Substitutions in a minibinder against a bS18 acetyltransferase

The target was [ribosomal protein bS18]-alanine N-acetyltransferase from Streptosporangiales.

Target sequence: MTEGDLPAIMAIERATFPYDAWSEGMMRGELAEQPRTRHYVVALVDEVIVGYAGMAAAADQADVQTIAVLQAHQGTGVGGAMLAELLREARRRCAREIFLEVRDDNPRARGVYEHFGFEEIGIRRRYYDDGTDAIMMRKKLDG

Starting binder: FTILTVVDKENKIINVYVYITKKEAEEGMEEIEKIALETVEEVKELLGDYGYDYTIEFFLMGKA

Here is the predicted structure of the unmutated complex.
């Protein structure tokens, strides 16, 4: 992901996260920390950005910060491909474990993360701006 | 917000990583920054060495 991608990314961000969208300034802040502590990617179909994902890395751990896929491309493997790339990069950085937060009311996303070996480890109450809880999940990367 | 503290004794550095929500970032960071600095001072006291250097770094908590 580059700064030139921001207009397309922000359109997807606002469409995907109506309550929890990061501002353009917040997204620029993430890109400014690449490659030191961040890794952000885009997914292209026919040269059009249809999704993006990003992670942060510090010490021995990583965090999946966001994964967004346009609705028309959901369920086609795009999100999984991006998640696989984040896991590859987390391992390359020698992270021992990787964490994420996912909406309690999004069982499809939780199922995808479970398929990738993430386990539920806790709950953050009223985490999202609409008052929805986040399920905290973790995957060990030893090996 | 959540604080992770990692002490590098070889280089005498206290690395503080602070994970904040979007809402906390929007409301302002002054109190969180103060608590992070207080944490550094508490760690120096526990180590018995006030000569340690430190870093403080902020991360947005995710929304995956």

All structures and effects on binding described here came from computational prediction, not from laboratory measurement.

1. The predicted effect of V6→E with F59→A was much weaker binding. F59, on the binder's third strand, had rested against target T37, R38, A56 and A58, while V6 on the first strand only grazed target A59. The variant could not be placed reliably, plausibly because alanine cannot fill the space of a phenyl ring. The starting design stayed the running best.

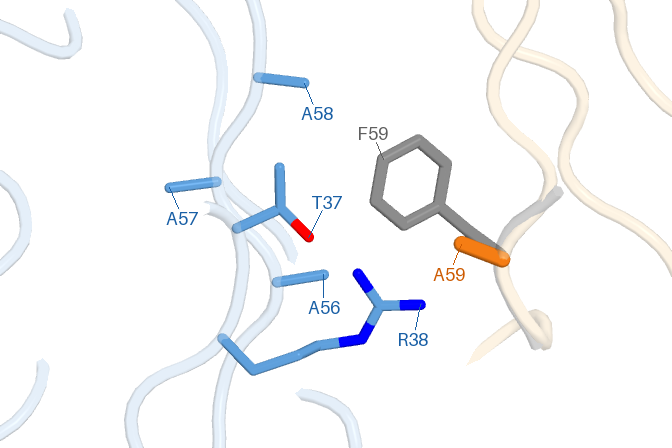
F59→A beside target T37, R38, A56 and A58, with the old side chain gray, the new one orange and target residues blue. Throughout, dashed lines are the polar contacts of just the one model drawn; a bond that most other predictions lack is treated as absent in the text.

2. The binder with E26→A and L60→Q was expected to bind far less avidly than the running best. Helix residue E26 had touched target M26, and third-strand L60 had lain against target W22 and M26. No dependable complex emerged, perhaps because a shorter side chain and a polar amide covered that greasy patch poorly.

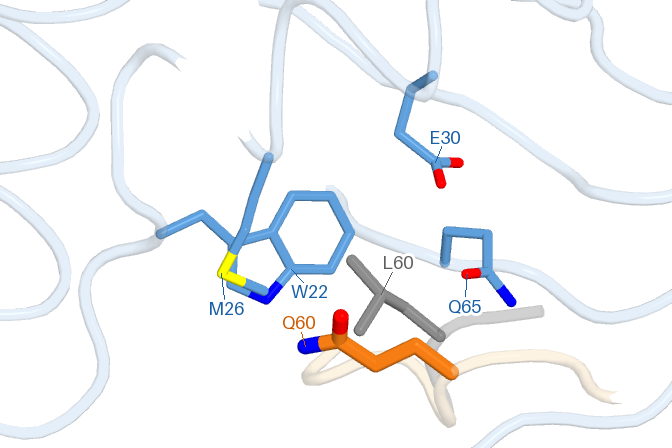
L60→Q with target W22, M26, E30 and Q65.

3. V6→H with Y17→V was likely a setback. H6 reached target A59 and D60, but valine on the second strand kept little of tyrosine's contact with target A58. Binder K22 and F59 also lost contacts, which new ones elsewhere apparently did not repay.

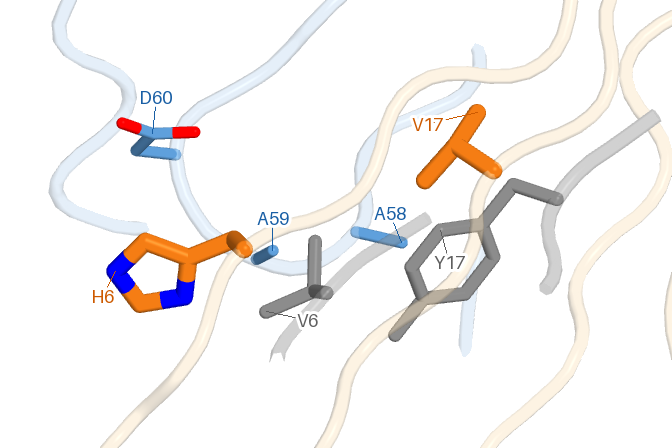
Y17→V and V6→H near target A58, A59 and D60.

4. Prediction placed T2→R with E57→D above the running best, and both were carried forward. The contacts offered little explanation. D57 on the third strand kept the salt bridge to target R36 and stayed near the like-charged target E33, while R2 on the first strand approached another positive charge, target R124. Binder L60 did gain contact with target E30.

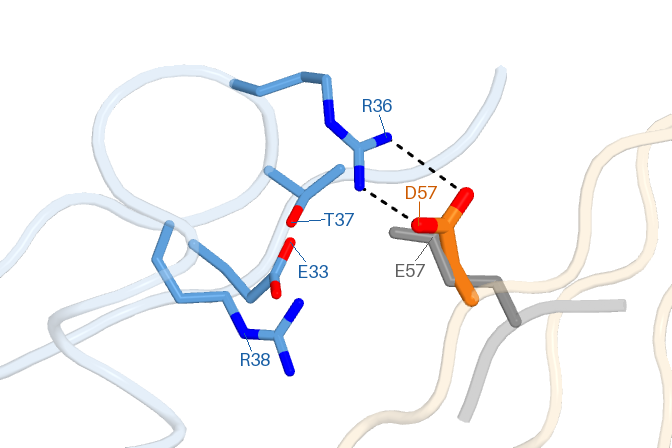
E57→D among target E33, R36, T37 and R38.

5. The predicted effect of Y17→L with M61→R was much weaker binding. Position 17 traded target A58 for Q61. On the third strand, M61 had leaned on target R124 and Y127; arginine kept the tyrosine contact and formed a salt bridge with target E101, but its charge sat near target R124, a possible cost.

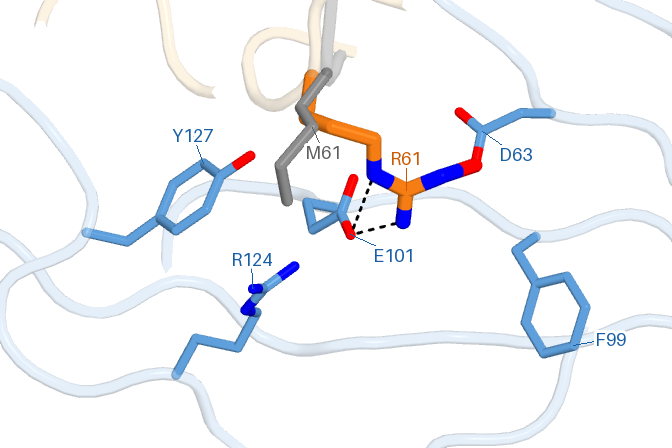
M61→R with target D63, F99, E101, R124 and Y127.

6. With L4→K and M61→R, the binder was expected to bind less avidly than the running best. K4 on the first strand turned a faint contact with target Q61 into a hydrogen bond. Binder R61 again paired with target E101 while close to target R124, and binder L60 lost its contact with target E30.

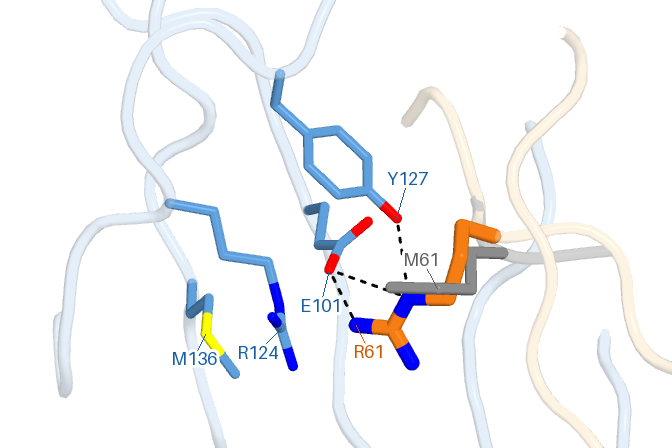
M61→R beside target E101, R124, Y127 and M136.

7. N15→S with M61→R was likely a step back. Neither side chain at second-strand position 15 touched the target steadily, which pointed suspicion at R61. It lay against target Y127 and near target R124, this time with no salt bridge of its own to offset the presumed repulsion.

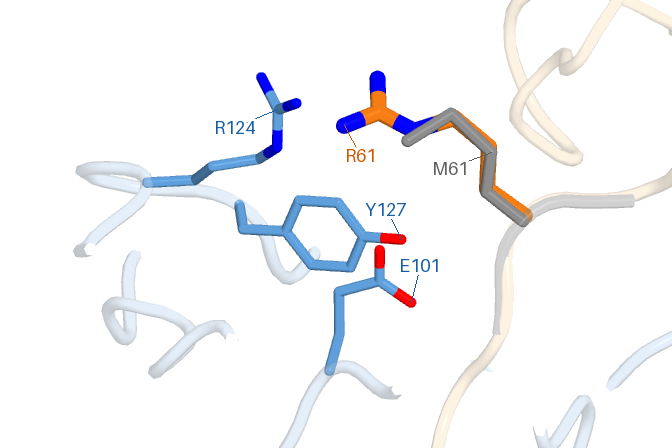
M61→R near target E101, R124 and Y127.

8. Modelling put L4→K with Y17→L far above the running best, and both were kept. Where L4 had only brushed target Q61, K4 lay along it and hydrogen-bonded to it. L17 spanned target A58 and Q61, and binder V6 and N15 settled against target A59. Each substitution had lost when paired with M61→R, suggesting that the arginine had masked their value or that they worked best together.

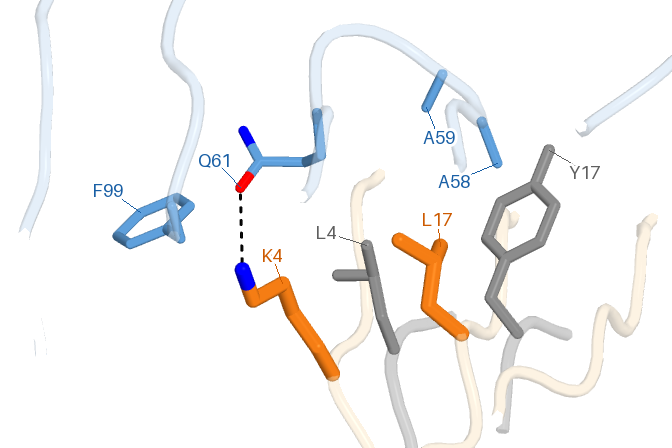
Y17→L and L4→K with target A58, A59, Q61 and F99.

9. The computed result of Y19→E with L60→R was much weaker binding, with no trustworthy placement. Binder Y19, on the second strand, had hydrogen-bonded to target D63, which glutamate would tend to repel. Arginine at 60 brought a charge to the nonpolar surface of target W22 and M26. Either could have been responsible.

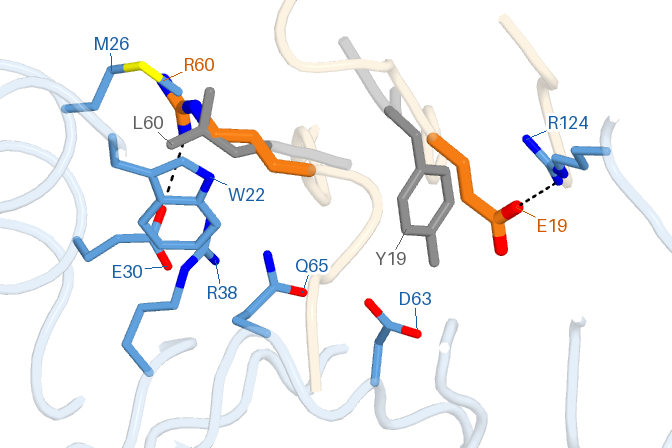
L60→R and Y19→E with target W22, M26, D63 and Q65.

10. The binder with N15→S and M61→R was expected to bind more avidly than the running best, and replaced it. S15 kept little of asparagine's contact with target A59. R61 preserved methionine's contact with target Y127 and added a hydrogen bond to its backbone, without crowding target R124. This pair had lost in variant 7, so K4 and L17 may have seated the binder in a way that suited arginine.

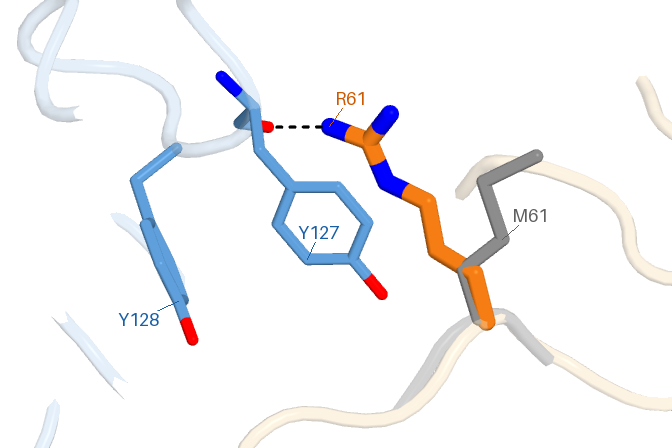
M61→R beside target Y127 and Y128.

11. D57→S with F59→Y was likely a major setback, leaving the binding mode unresolved. Serine could not keep the salt bridge to target R36, and tyrosine's hydroxyl may have fitted badly near target A56 and A58. Their shares of the loss could not be separated.

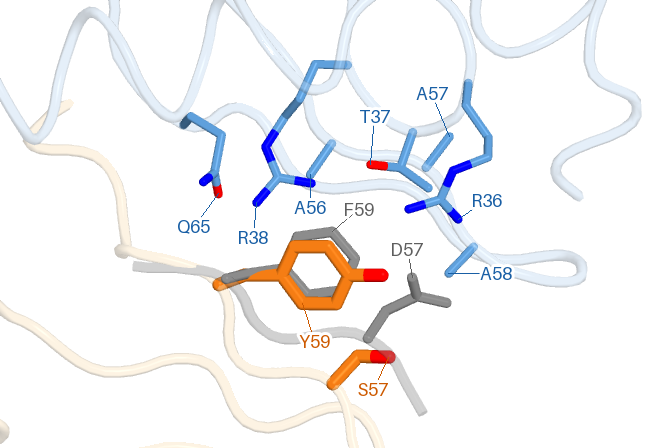
F59→Y and D57→S near target R36, R38, A56 and A58.

12. R2→T with R61→L was computed to fall far below the running best. Threonine gave up arginine's packing against target R124. Leucine still touched target Y127, but its side chain could not donate a hydrogen bond to that residue's backbone. Nonpolar contact alone may have been insufficient there.

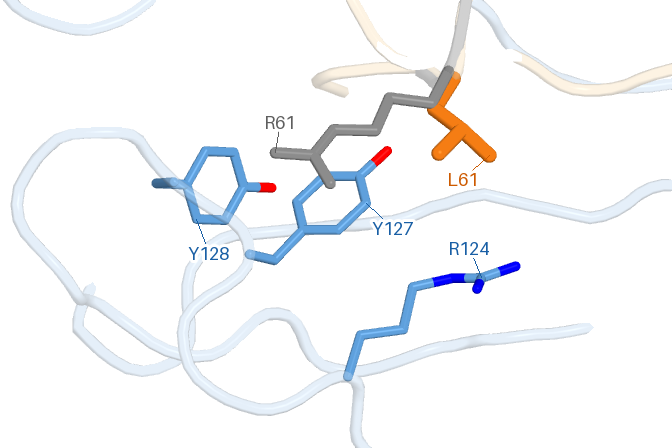
R61→L with target R124, Y127 and Y128.

13. The expected effect of L60→Q with K63→R was much weaker binding. Q60 retained leucine's contacts, though an amide probably suited target W22 and M26 less well. In the binder's tail, R63 kept the salt bridge to target E13 but no longer nestled against target D20 and T66, despite hydrogen bonds to both.

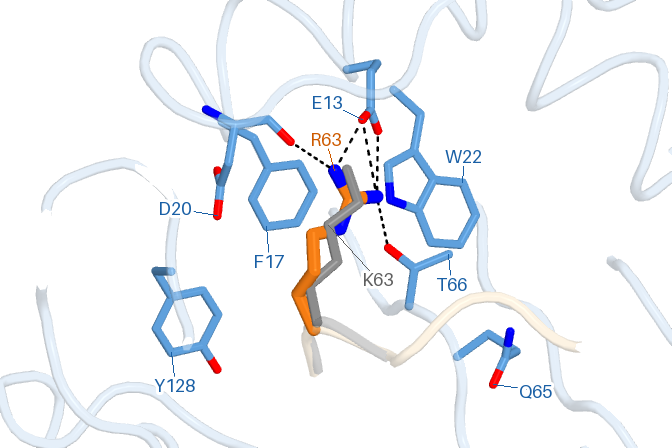
K63→R among target E13, F17, D20, W22 and T66.

14. With R61→E and K63→R, the binder was predicted to bind less avidly than the running best. E61 formed a salt bridge with target R124, and binder R2 gained one with target E101. However, R63 shed the same packing as before, and binder K22 lost its bridge to target D129. The new charge pairs apparently did not compensate.

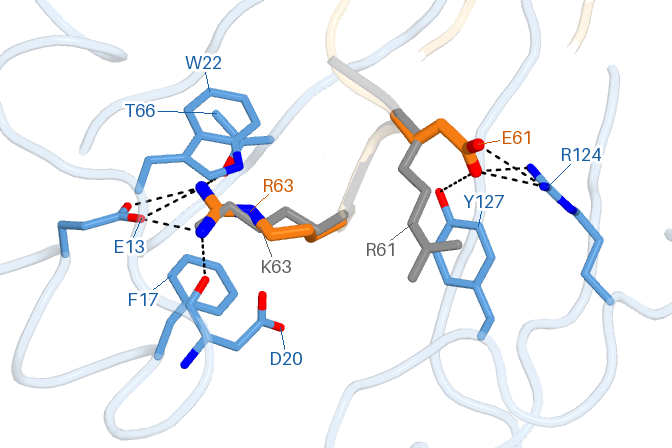
K63→R and R61→E with target E13, W22, R124 and Y127.

15. K22→A with A64→Q was likely a large setback. On the helix, alanine kept contact with target M26 but lost lysine's hold on target A21, W22 and D129. Terminal A64 had fitted against target V64, L100 and Y113. Glutamine made new hydrogen bonds but left the first two, hinting that it was too large for that spot.

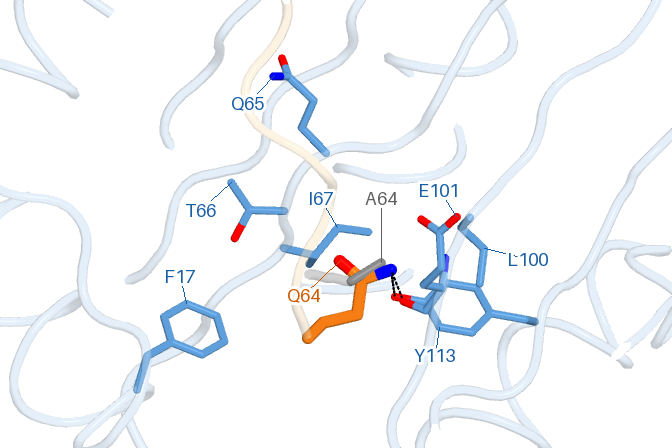
A64→Q near target L100, E101 and Y113.

16. Prediction placed K22→L with F59→L far below the running best, and no reliable arrangement was found. Leucine at 22 could not reproduce lysine's salt bridge to target D129 or its hydrogen bond to the target A21 backbone. At 59 it preserved hydrophobicity but lacked the flat ring, so shape may have mattered too.

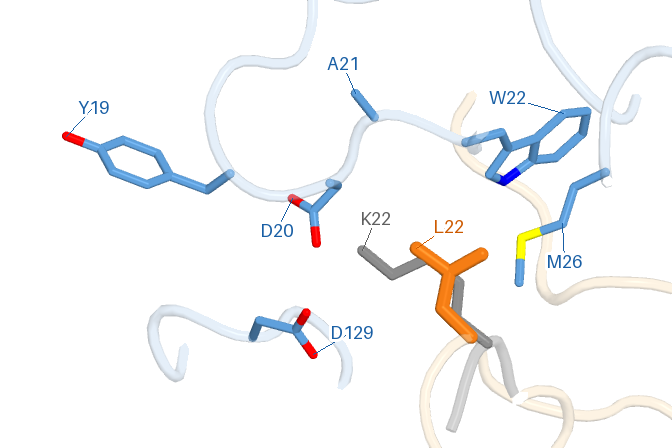
K22→L beside target A21, W22, M26 and D129.

17. The predicted effect of F58→L with A64→D was much weaker binding, with the binder's position uncertain. Third-strand F58 had bonded to target R38 through its backbone, which leucine could also do. Aspartate seemed the likelier problem, since its charge would suit the surroundings of target V64 and L100 poorly.

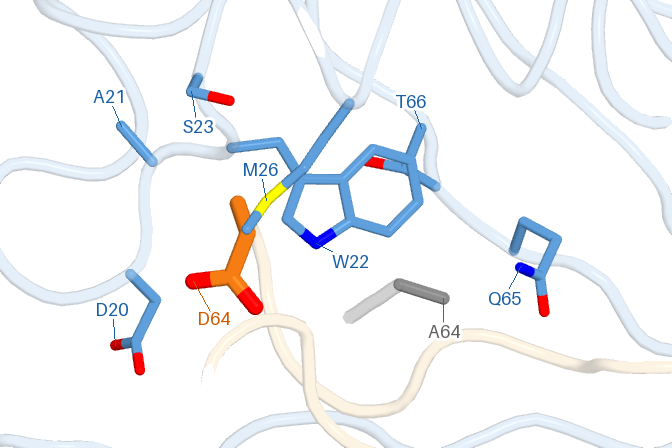
A64→D, with the variant laid onto the earlier design's pose, shown with target D20, W22, M26 and Q65.

18. The binder with F58→D and A64→T was expected to bind far less avidly than the running best. D58 kept the backbone bond to target R38, although aspartate generally favors strands less than phenylalanine does. T64 hydrogen-bonded to target E101 and Y113 but, like glutamine, lost target V64 and L100.

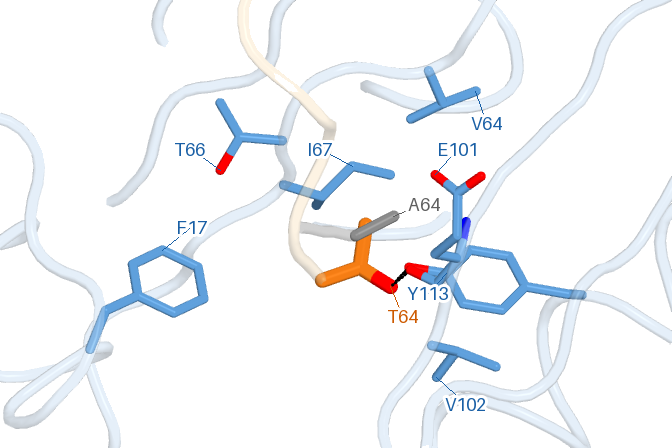
A64→T with target V64, T66, E101 and Y113.

19. A25→S with G62→K was likely a severe setback and gave no credible complex. A25 on the helix had only skimmed target M26, whereas the backbone of G62 had hydrogen-bonded to target Y127. The tail may have needed glycine's flexibility or small size to reach its site.

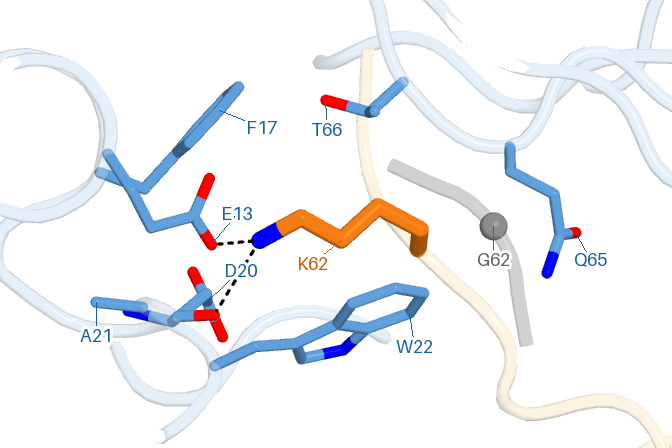
G62→K with target E13, F17, W22 and Q65.

The best design overall was variant 10, predicted to bind far better than the start. It carried T2→R, L4→K, N15→S, Y17→L, E57→D and M61→R.

Final binder: FRIKTVVDKENKIISVLVYITKKEAEEGMEEIEKIALETVEEVKELLGDYGYDYTIDFFLRGKA

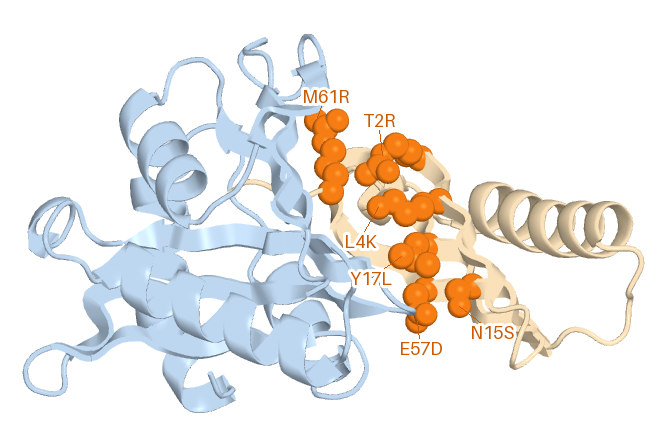
The whole final complex, with the target pale blue, the binder pale orange and side chains that differ from the start as orange spheres.

Because substitutions came in pairs, preferences at single positions remained inferences. The predictions favored an interface built on the binder's third strand and tail: an acid at 57 for target R36, phenylalanine at 59 against target R38, A56 and A58, and leucine at 60 over target W22 and M26. The tail did best with glycine at 62, lysine at 63 for target E13, and a small alanine at 64 beside target L100 and Y113.

Around that core, they favored lysine at 22 for target D129, tyrosine at 19 for target D63, arginine at 2, and lysine at 4 with leucine at 17 around target Q61. Arginine at 61, together with serine at 15, was favored only once K4 and L17 were present. The predictions went against variants that replaced F59, put polar residues at 60, enlarged positions 62 to 64 or removed the charge at 22, even when new hydrogen bonds or salt bridges appeared.